Researcher: The target is an excisionase family DNA binding protein from Actinomycetes.

Target sequence: MATSVDSTTRLFADAREVDLARDVLGTLTGPAGYLSVGRDDVAPHPVPPEVGRLIQQVLEAIASGSTITVSAVPSEVTTSTAAAMLGISRPTLMKMVKDGTLPAHKVGTHTRLRTGDVHAALRARRERERAAFAALLKLEGDDDE

Starting binder: SSEYLKINKEGVQTEIEIDDTEEKLEIYTYIYLKDFVLPIEVEIPAENKSNFDLENYIELVVELGVELAKELSQ

Backbone model:
């Protein structure tokens, strides 16, 4: 089970889940196959066909031994949620906001961030990590004397 | 290697970051809808890369975003 701060949920596949995913795929692939979704207090409803195709691809990815995570995040998030998404402390996040590294805005007295801006910060961190790793490999590879 | 795609179709923005290494293929997809963002993160071990159709995946997630936006707008 994956854990999130707000509305993000992650799924992890093991061998049992792969077998179950294959069984579900077998049910869906016939001419009469379809998916329905529901909640505890709501009658199930059919999934739109285009959404159903994505769910099928998720199940196929699980069956192939791949890992897939699907979540839902509000378009704007609190500073606590943004810090959790970035894997940093809230004070560190507030410093980035104050120095202009991370865009933010006010809703009333509260600071909010657009999720796209948090994702851009995540991408920038991954780029820096890749560059640092590449630099390390170059140092190790310079022994050709 | 890495690649970053920003695709806008029918007003729906999809961002896809692809990180292809010797060990694995990682794909970070973000579909931007009006009130929420749908992250889809895929990790494929190197031994399974030949079974994964990246171009079809990209087309599918872009189409998913467009169809979700239509359904949510009623």
């Amino acid at each position: 089970m994956a854990t999130s701060v707000d509305s993000t949920t992650r799924l992890f596949a093991d061998a049992r889940e792969v077998d179950l995913a294959r069984d579900v795929l077998g049910t869906l692939t016939g001419p009469a196959g379809y998916l329905s979704v529901g909640r505890d207090d709501v009658a199930p409803h059919p999934v739109p066909p285009e959404v159903g195709r994505l769910i099928q691809q998720v199940l196929e990815a699980i069956a192939s031994g791949s890992t897939i995570t699907v979540s839902a995040v509000p378009s704007e998030v609190t500073t606590s949620t943004a810090a959790a998404m970035l894997g940093i402390s809230r004070p560190t996040l507030m410093k980035m906001v104050k120095d202009g590294t991370l865009p933010a805005h006010k809703v009333g007295t509260h600071t909010r961030l657009r999720t796209g801006d948090v994702h851009a910060a995540l991408r920038a961190r991954r780029e820096r990590e890749r560059a640092a790793f590449a630099a390390l490999l170059k140092l190790e590879g310079d022994d050709d004397e | 290697s890495s690649e970053y795609l920003k695709i806008n179709k029918e007003g729906v923005q999809t961002e896809i970051e692809i990180d292809d290494t010797e060990e694995k293929l990682e794909i970070y997809t973000y579909i931007y809808l009006k009130d929420f963002v749908l992250p889809i993160e895929v990790e494929i071990p190197a031994e399974n890369k030949s079974n994964f159709d990246l171009e079809n995946y990209i087309e599918l997630v872009v189409e998913l975003g467009v169809e979700l936006a239509k359904e949510l707008s009623q």

Modeller: Every structure and outcome here is a computed prediction, with nothing measured in a laboratory.

Researcher: What does P39S+E43A do in the binder's fourth strand?

Modeller: It is predicted to boost binding and becomes the best design so far. Both positions keep their backbone hydrogen bonds, to target Ser71 and Thr67. Ser39 gives up proline's packing against target Ser71 and Val73, while binder Phe36 gains contact with target Ala72. Removing proline may ease strand pairing, but neither swap is tested alone.

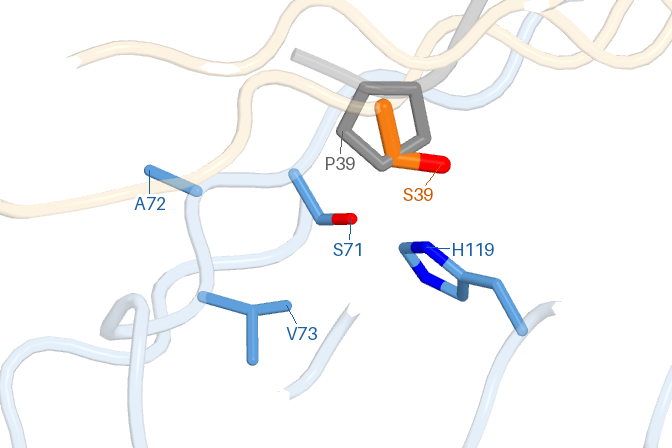
P39S near target Ser71 and Val73, with the old side chain gray, the new one orange and target residues blue. In every panel, a dashed line is a polar contact in that particular model; the text goes by what most predictions agree on, which may be fewer bonds.

Researcher: How about L38D in that strand, with Y57W+L60E in the helix?

Modeller: That comes out far behind in the prediction and is dropped. Binder Trp57 reaches target Gln57, and Glu60 trades contact with that glutamine for a salt bridge to target Arg53. Replacing two leucines with acids may cost more in hydrophobic packing than the bridge returns.

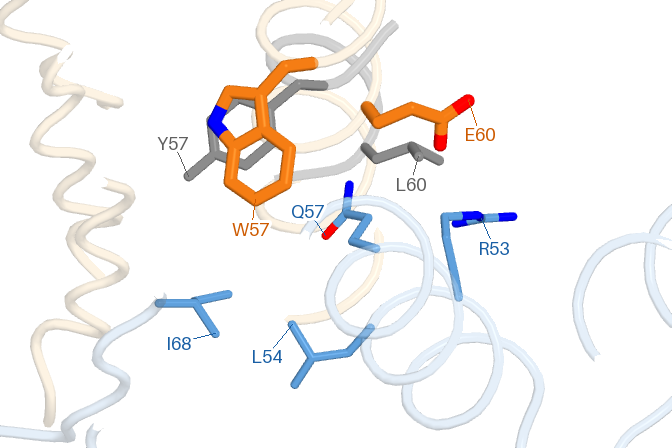
L60E and Y57W with target Arg53, Leu54 and Gln57.

Researcher: And Y4L+F36W+E67D, across the first strand, fourth strand and helix?

Modeller: This is expected to hurt greatly, so it is discarded. Leu4 still touches target Arg123, Trp36 extends its packing to target Val73 and Pro74, and Asp67 pairs with target Arg53. Binder Glu71 ends up near the like charge of target Glu50, but the contacts hardly explain so large a loss.

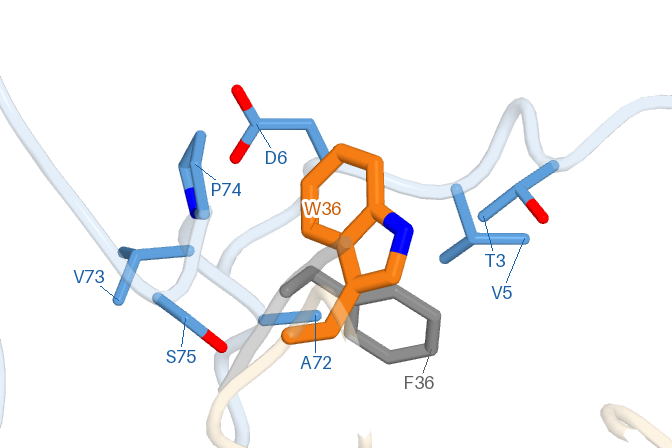
F36W beside target Ala72, Val73, Pro74 and Ser75.

Researcher: What happens with E17I+Y32D, in the second and third strands?

Modeller: It is computed to be strongly unfavorable and is set aside. The binder's placement becomes uncertain, so new contacts cannot be read. Glu17 forms salt bridges with target Arg126 and Arg130, and Tyr32 lies against target Gly116 while hydrogen bonding to His119. Losing either the charge or the ring could be responsible.

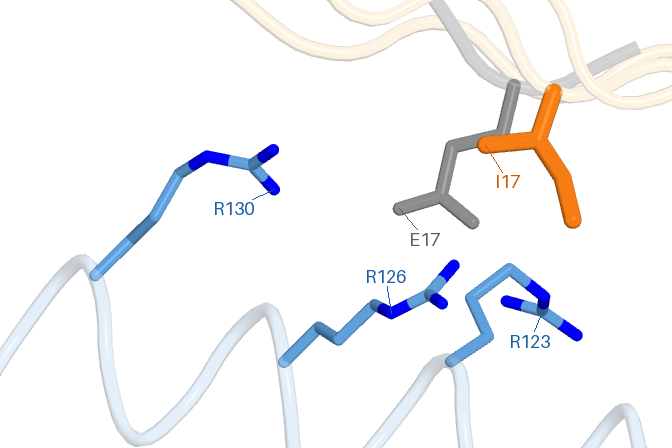
E17I with target Arg123, Arg126 and Arg130.

Researcher: What about E41H+V42Y in the fourth strand?

Modeller: The pair is predicted to diminish binding and is not kept. His41 preserves the backbone bond to target Thr69, and Tyr42 touches target Ala61 as well as Ile68, which valine already contacts. The ring may be too bulky here, though the histidine could also matter.

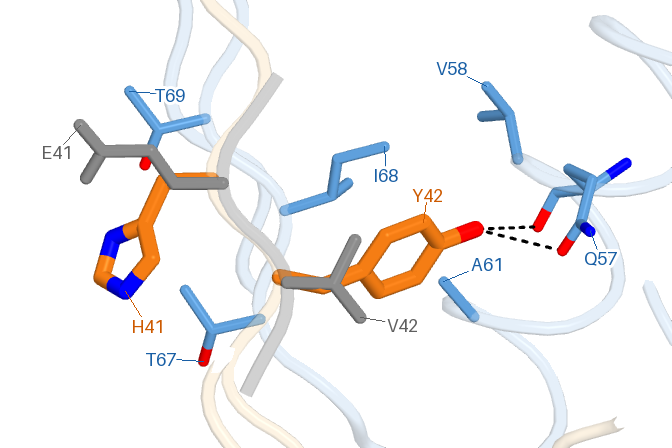
V42Y and E41H near target Ala61, Ile68 and Thr69.

Researcher: How does L33I+F36Y fare, around the loop entering that strand?

Modeller: It comes out well behind in the prediction, so neither swap stays. Ile33 loses leucine's faint contact with target Ser75, and Tyr36 moves from target Ala72 to Pro74. Binder positions 34 and 36 also lose their backbone bonds to that serine, suggesting a disturbed loop.

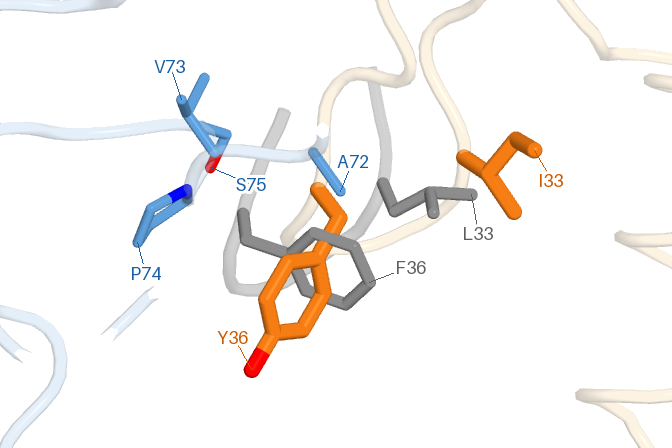
F36Y and L33I with target Ala72, Pro74 and Ser75.

Researcher: And Y28R+V42S, in the third and fourth strands?

Modeller: This is expected to help, and it becomes the best design so far. Arg28 rests against target Arg126 as tyrosine does, despite their like charges. Ser42 leaves target Ile68 to touch Ile62 and hydrogen bond with Ser66 and the Thr67 backbone. Binder Ile44 and Pro45 also settle against the target, so a small polar residue may let this end draw closer.

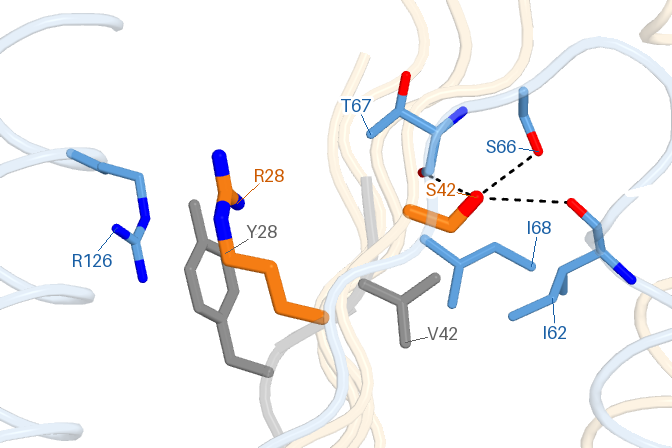
V42S and Y28R with target Ile62, Ser66, Thr67 and Arg126.

Researcher: What does E17D+D19E in the second strand do, together with S42V?

Modeller: The design is computed to be unfavorable and is dropped. The shorter Asp17 bridges to target Arg123 instead of Arg126, and Glu19 only grazes target Arg130, losing its salt bridge. Val42 lacks serine's hydroxyl and returns to target Ile68, while binder Ile44 and Pro45 lose contacts. Either region could account for the decline.

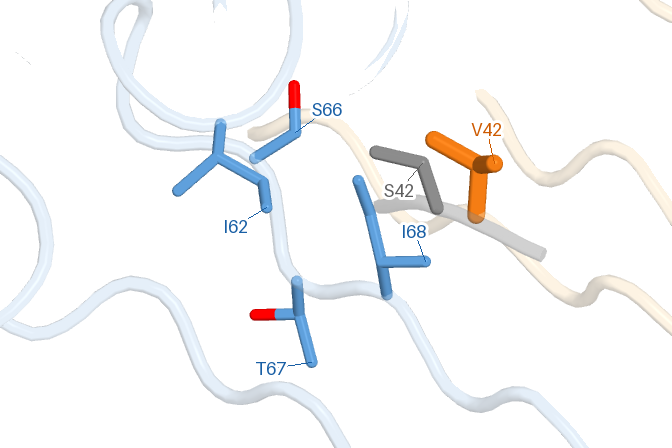
S42V near target Ile62, Ser66, Thr67 and Ile68.

Researcher: Suppose S42V comes with L60A in the helix instead?

Modeller: That is predicted to diminish binding, so Ser42 and Leu60 remain. Valine again loses serine's hydrogen bonds and the neighboring contacts, while the small Ala60 touches target Gln57 but no longer Val58. Both designs restoring valine fall behind, which points toward serine without isolating its effect.

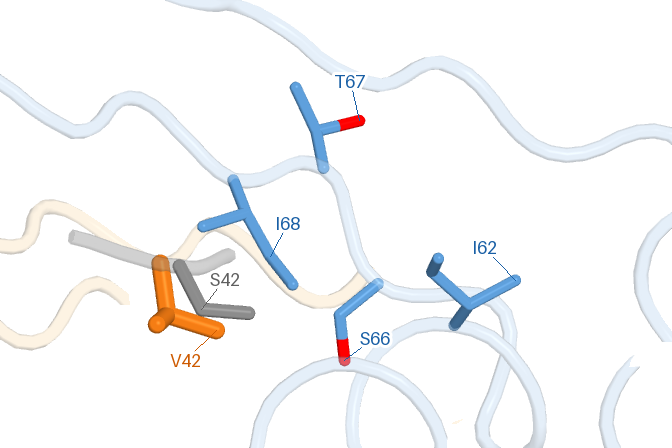
S42V with target Ile62, Ser66, Thr67 and Ile68.

Researcher: What about D35N in the loop and S39I in the fourth strand?

Modeller: These are expected to hurt substantially and are discarded. Asn35 keeps its backbone bonds to target Ser75, and Ile39 adds contact with target Val73. However, binder Ile40 slips from target Val70, and Ser42 from Ile62. Like proline, isoleucine may fit less comfortably than serine, though the lost aspartate charge could contribute.

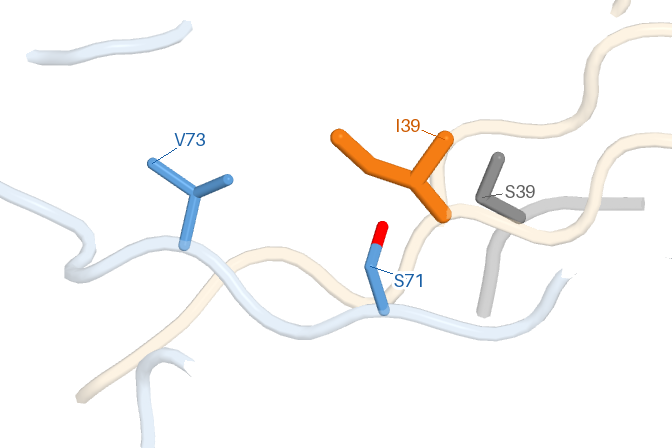
S39I beside target Ser71 and Val73.

Researcher: And D19E with A43E+I44T at the end of the fourth strand?

Modeller: The prediction is essentially unchanged, so the best design so far stands. This time Glu19 keeps the salt bridge to target Arg130, and Glu43 retains the backbone bond to target Thr67. Thr44 replaces packing against target Ser66 with a hydrogen bond, while binder Ser42 loses its own bonds, perhaps an even trade.

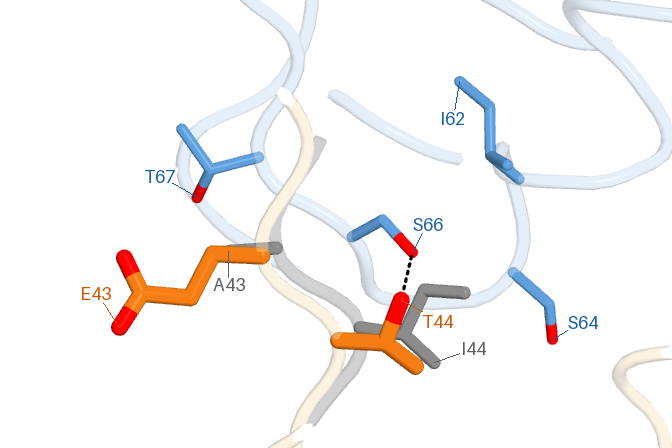
A43E and I44T near target Ser66 and Thr67.

Researcher: How does L68H+L72F fare in the helix?

Modeller: It is computed to be highly unfavorable and is left out. Leu68 brushes target Val51, whereas neither new residue holds a lasting contact. The binder shifts, and its Ser42 loses contacts with the target. These leucines may help seat the helix despite touching the target so little.

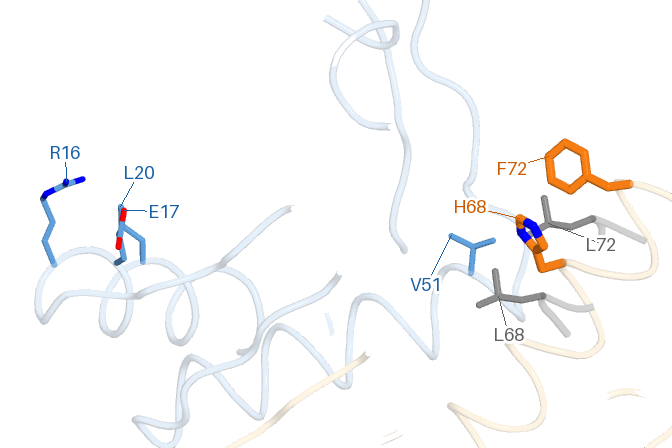
L68H and L72F with target Arg16, Glu17, Leu20 and Val51.

Researcher: What if A43E+I44T comes with E71F in the helix?

Modeller: That comes out ahead in the prediction and becomes the best design so far. Thr44 again bonds to target Ser66 as Ser42 loses its hydrogen bonds. Phe71 lies against target Pro48, as glutamate does, but a ring plausibly suits that nonpolar surface better and removes an acid near target Glu50. The earlier neutral result hints that E71F matters, although that design also carries D19E.

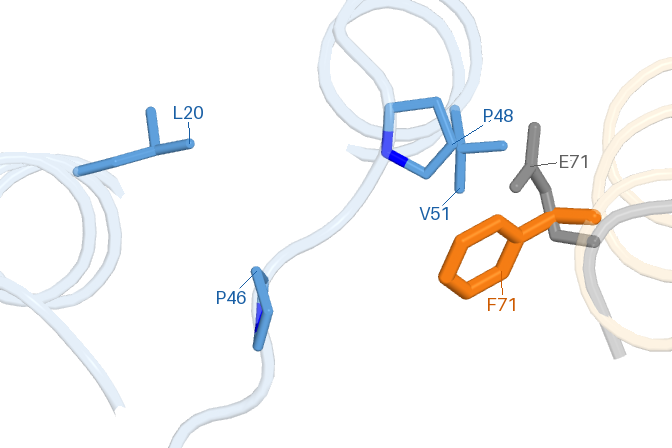
E71F near target Pro46, Pro48 and Val51.

Researcher: What does I40M+E43H do in the fourth strand?

Modeller: It is expected to hurt and is not carried forward. Ile40 lightly touches several target residues, including Val58, Ile62 and Ile68, while Met40 settles against Val70. His43 keeps its backbone bond, but binder Tyr57 loses target Ile62. Branched isoleucine may fit this hydrophobic patch better, though the swaps are not separated.

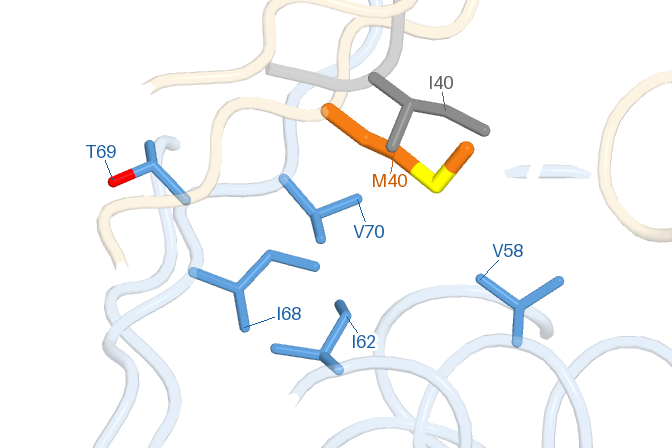
I40M with target Val58, Ile62, Ile68 and Val70.

Researcher: And R28D+Y30N in the third strand, plus D35E in the loop?

Modeller: This is predicted to diminish binding sharply and is dropped. Asp28 fails to engage target Arg126 despite its opposite charge, and Asn30 only skims target His119, where tyrosine's ring rests. Glu35 keeps the backbone bonds to target Ser75. The shortened side chains probably lack the necessary reach.

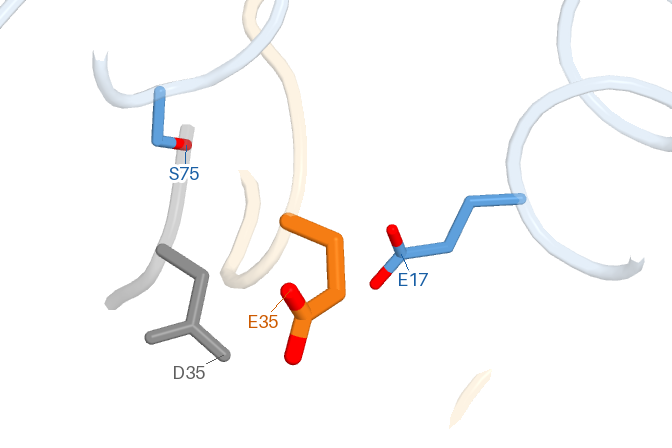
D35E with target Glu17 and Ser75.

Researcher: How about Y4W+R28H, in the first and third strands?

Modeller: The design comes out far behind in the prediction and is discarded. Trp4 still touches target Arg123 but loses tyrosine's hydrogen bond, and binder Glu17 stops packing against that arginine. His28 loses hold of target Arg126, again suggesting that position 28 needs the reach of arginine or tyrosine.

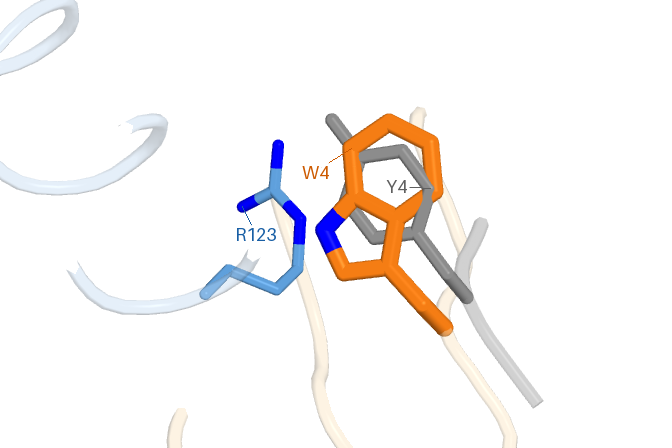
Y4W beside target Arg123.

Researcher: What happens with L33Y in the loop and L60F in the helix?

Modeller: That is computed to be very unfavorable, so both leucines stay. Tyr33 loses the backbone bond to target Ser75, and binder Phe36 loses its contacts with that serine and Ala72. Phe60 keeps target Gln57 but exchanges Val58 for Leu54. The larger rings may unsettle both regions.

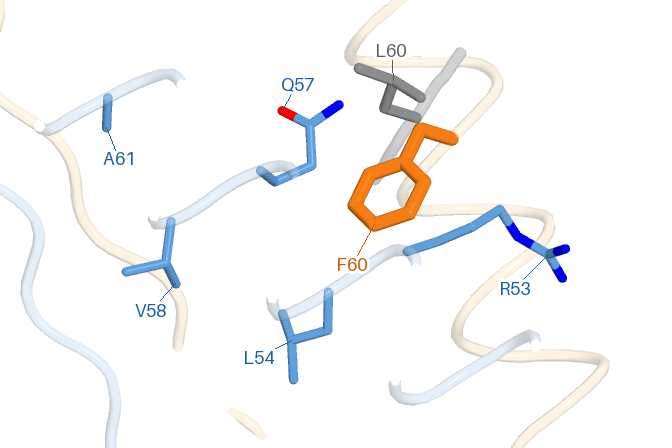
L60F near target Leu54, Gln57 and Val58.

Researcher: Which design is best overall?

Modeller: It carries Y28R+P39S+V42S+I44T+E71F, with Glu43 restored. It comes out far ahead of the start in the prediction, with a confidently modelled interface.

Final binder: SSEYLKINKEGVQTEIEIDDTEEKLEIRTYIYLKDFVLSIESETPAENKSNFDLENYIELVVELGVELAKFLSQ

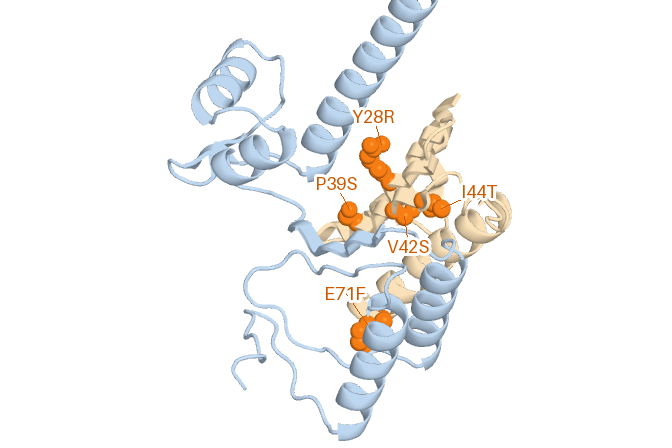
The final complex, with the target pale blue, the binder pale orange and side chains differing from the start as orange spheres.

Researcher: What does this target want from a binder?

Modeller: The predictions favor a strand that pairs through binder positions 37, 39, 41 and 43 with target Val73, Ser71, Thr69 and Thr67. They favor small polar side chains at 39, 42 and 44, isoleucine at 40, and Leu33 and Phe36 around a loop whose backbone holds target Ser75.

Facing target Arg123, Arg126 and Arg130, they favor binder acids at 15, 17 and 19, a hydrogen-bonding Tyr4, and a long side chain at 28. Binder Tyr30 and Tyr32 supply rings against target His119 and Gly116. On the helix, binder Leu60, Leu64, Leu68 and Phe71 offer nonpolar side chains to target Val58, Leu54, Val51 and Pro48.

Designs that shorten the third strand's contacting side chains, add bulk at 36 or 42, or replace the leucines at 33, 60 or 68 fall behind in the predictions, even when they gain contacts. Because the swaps come in groups, these preferences remain inferences.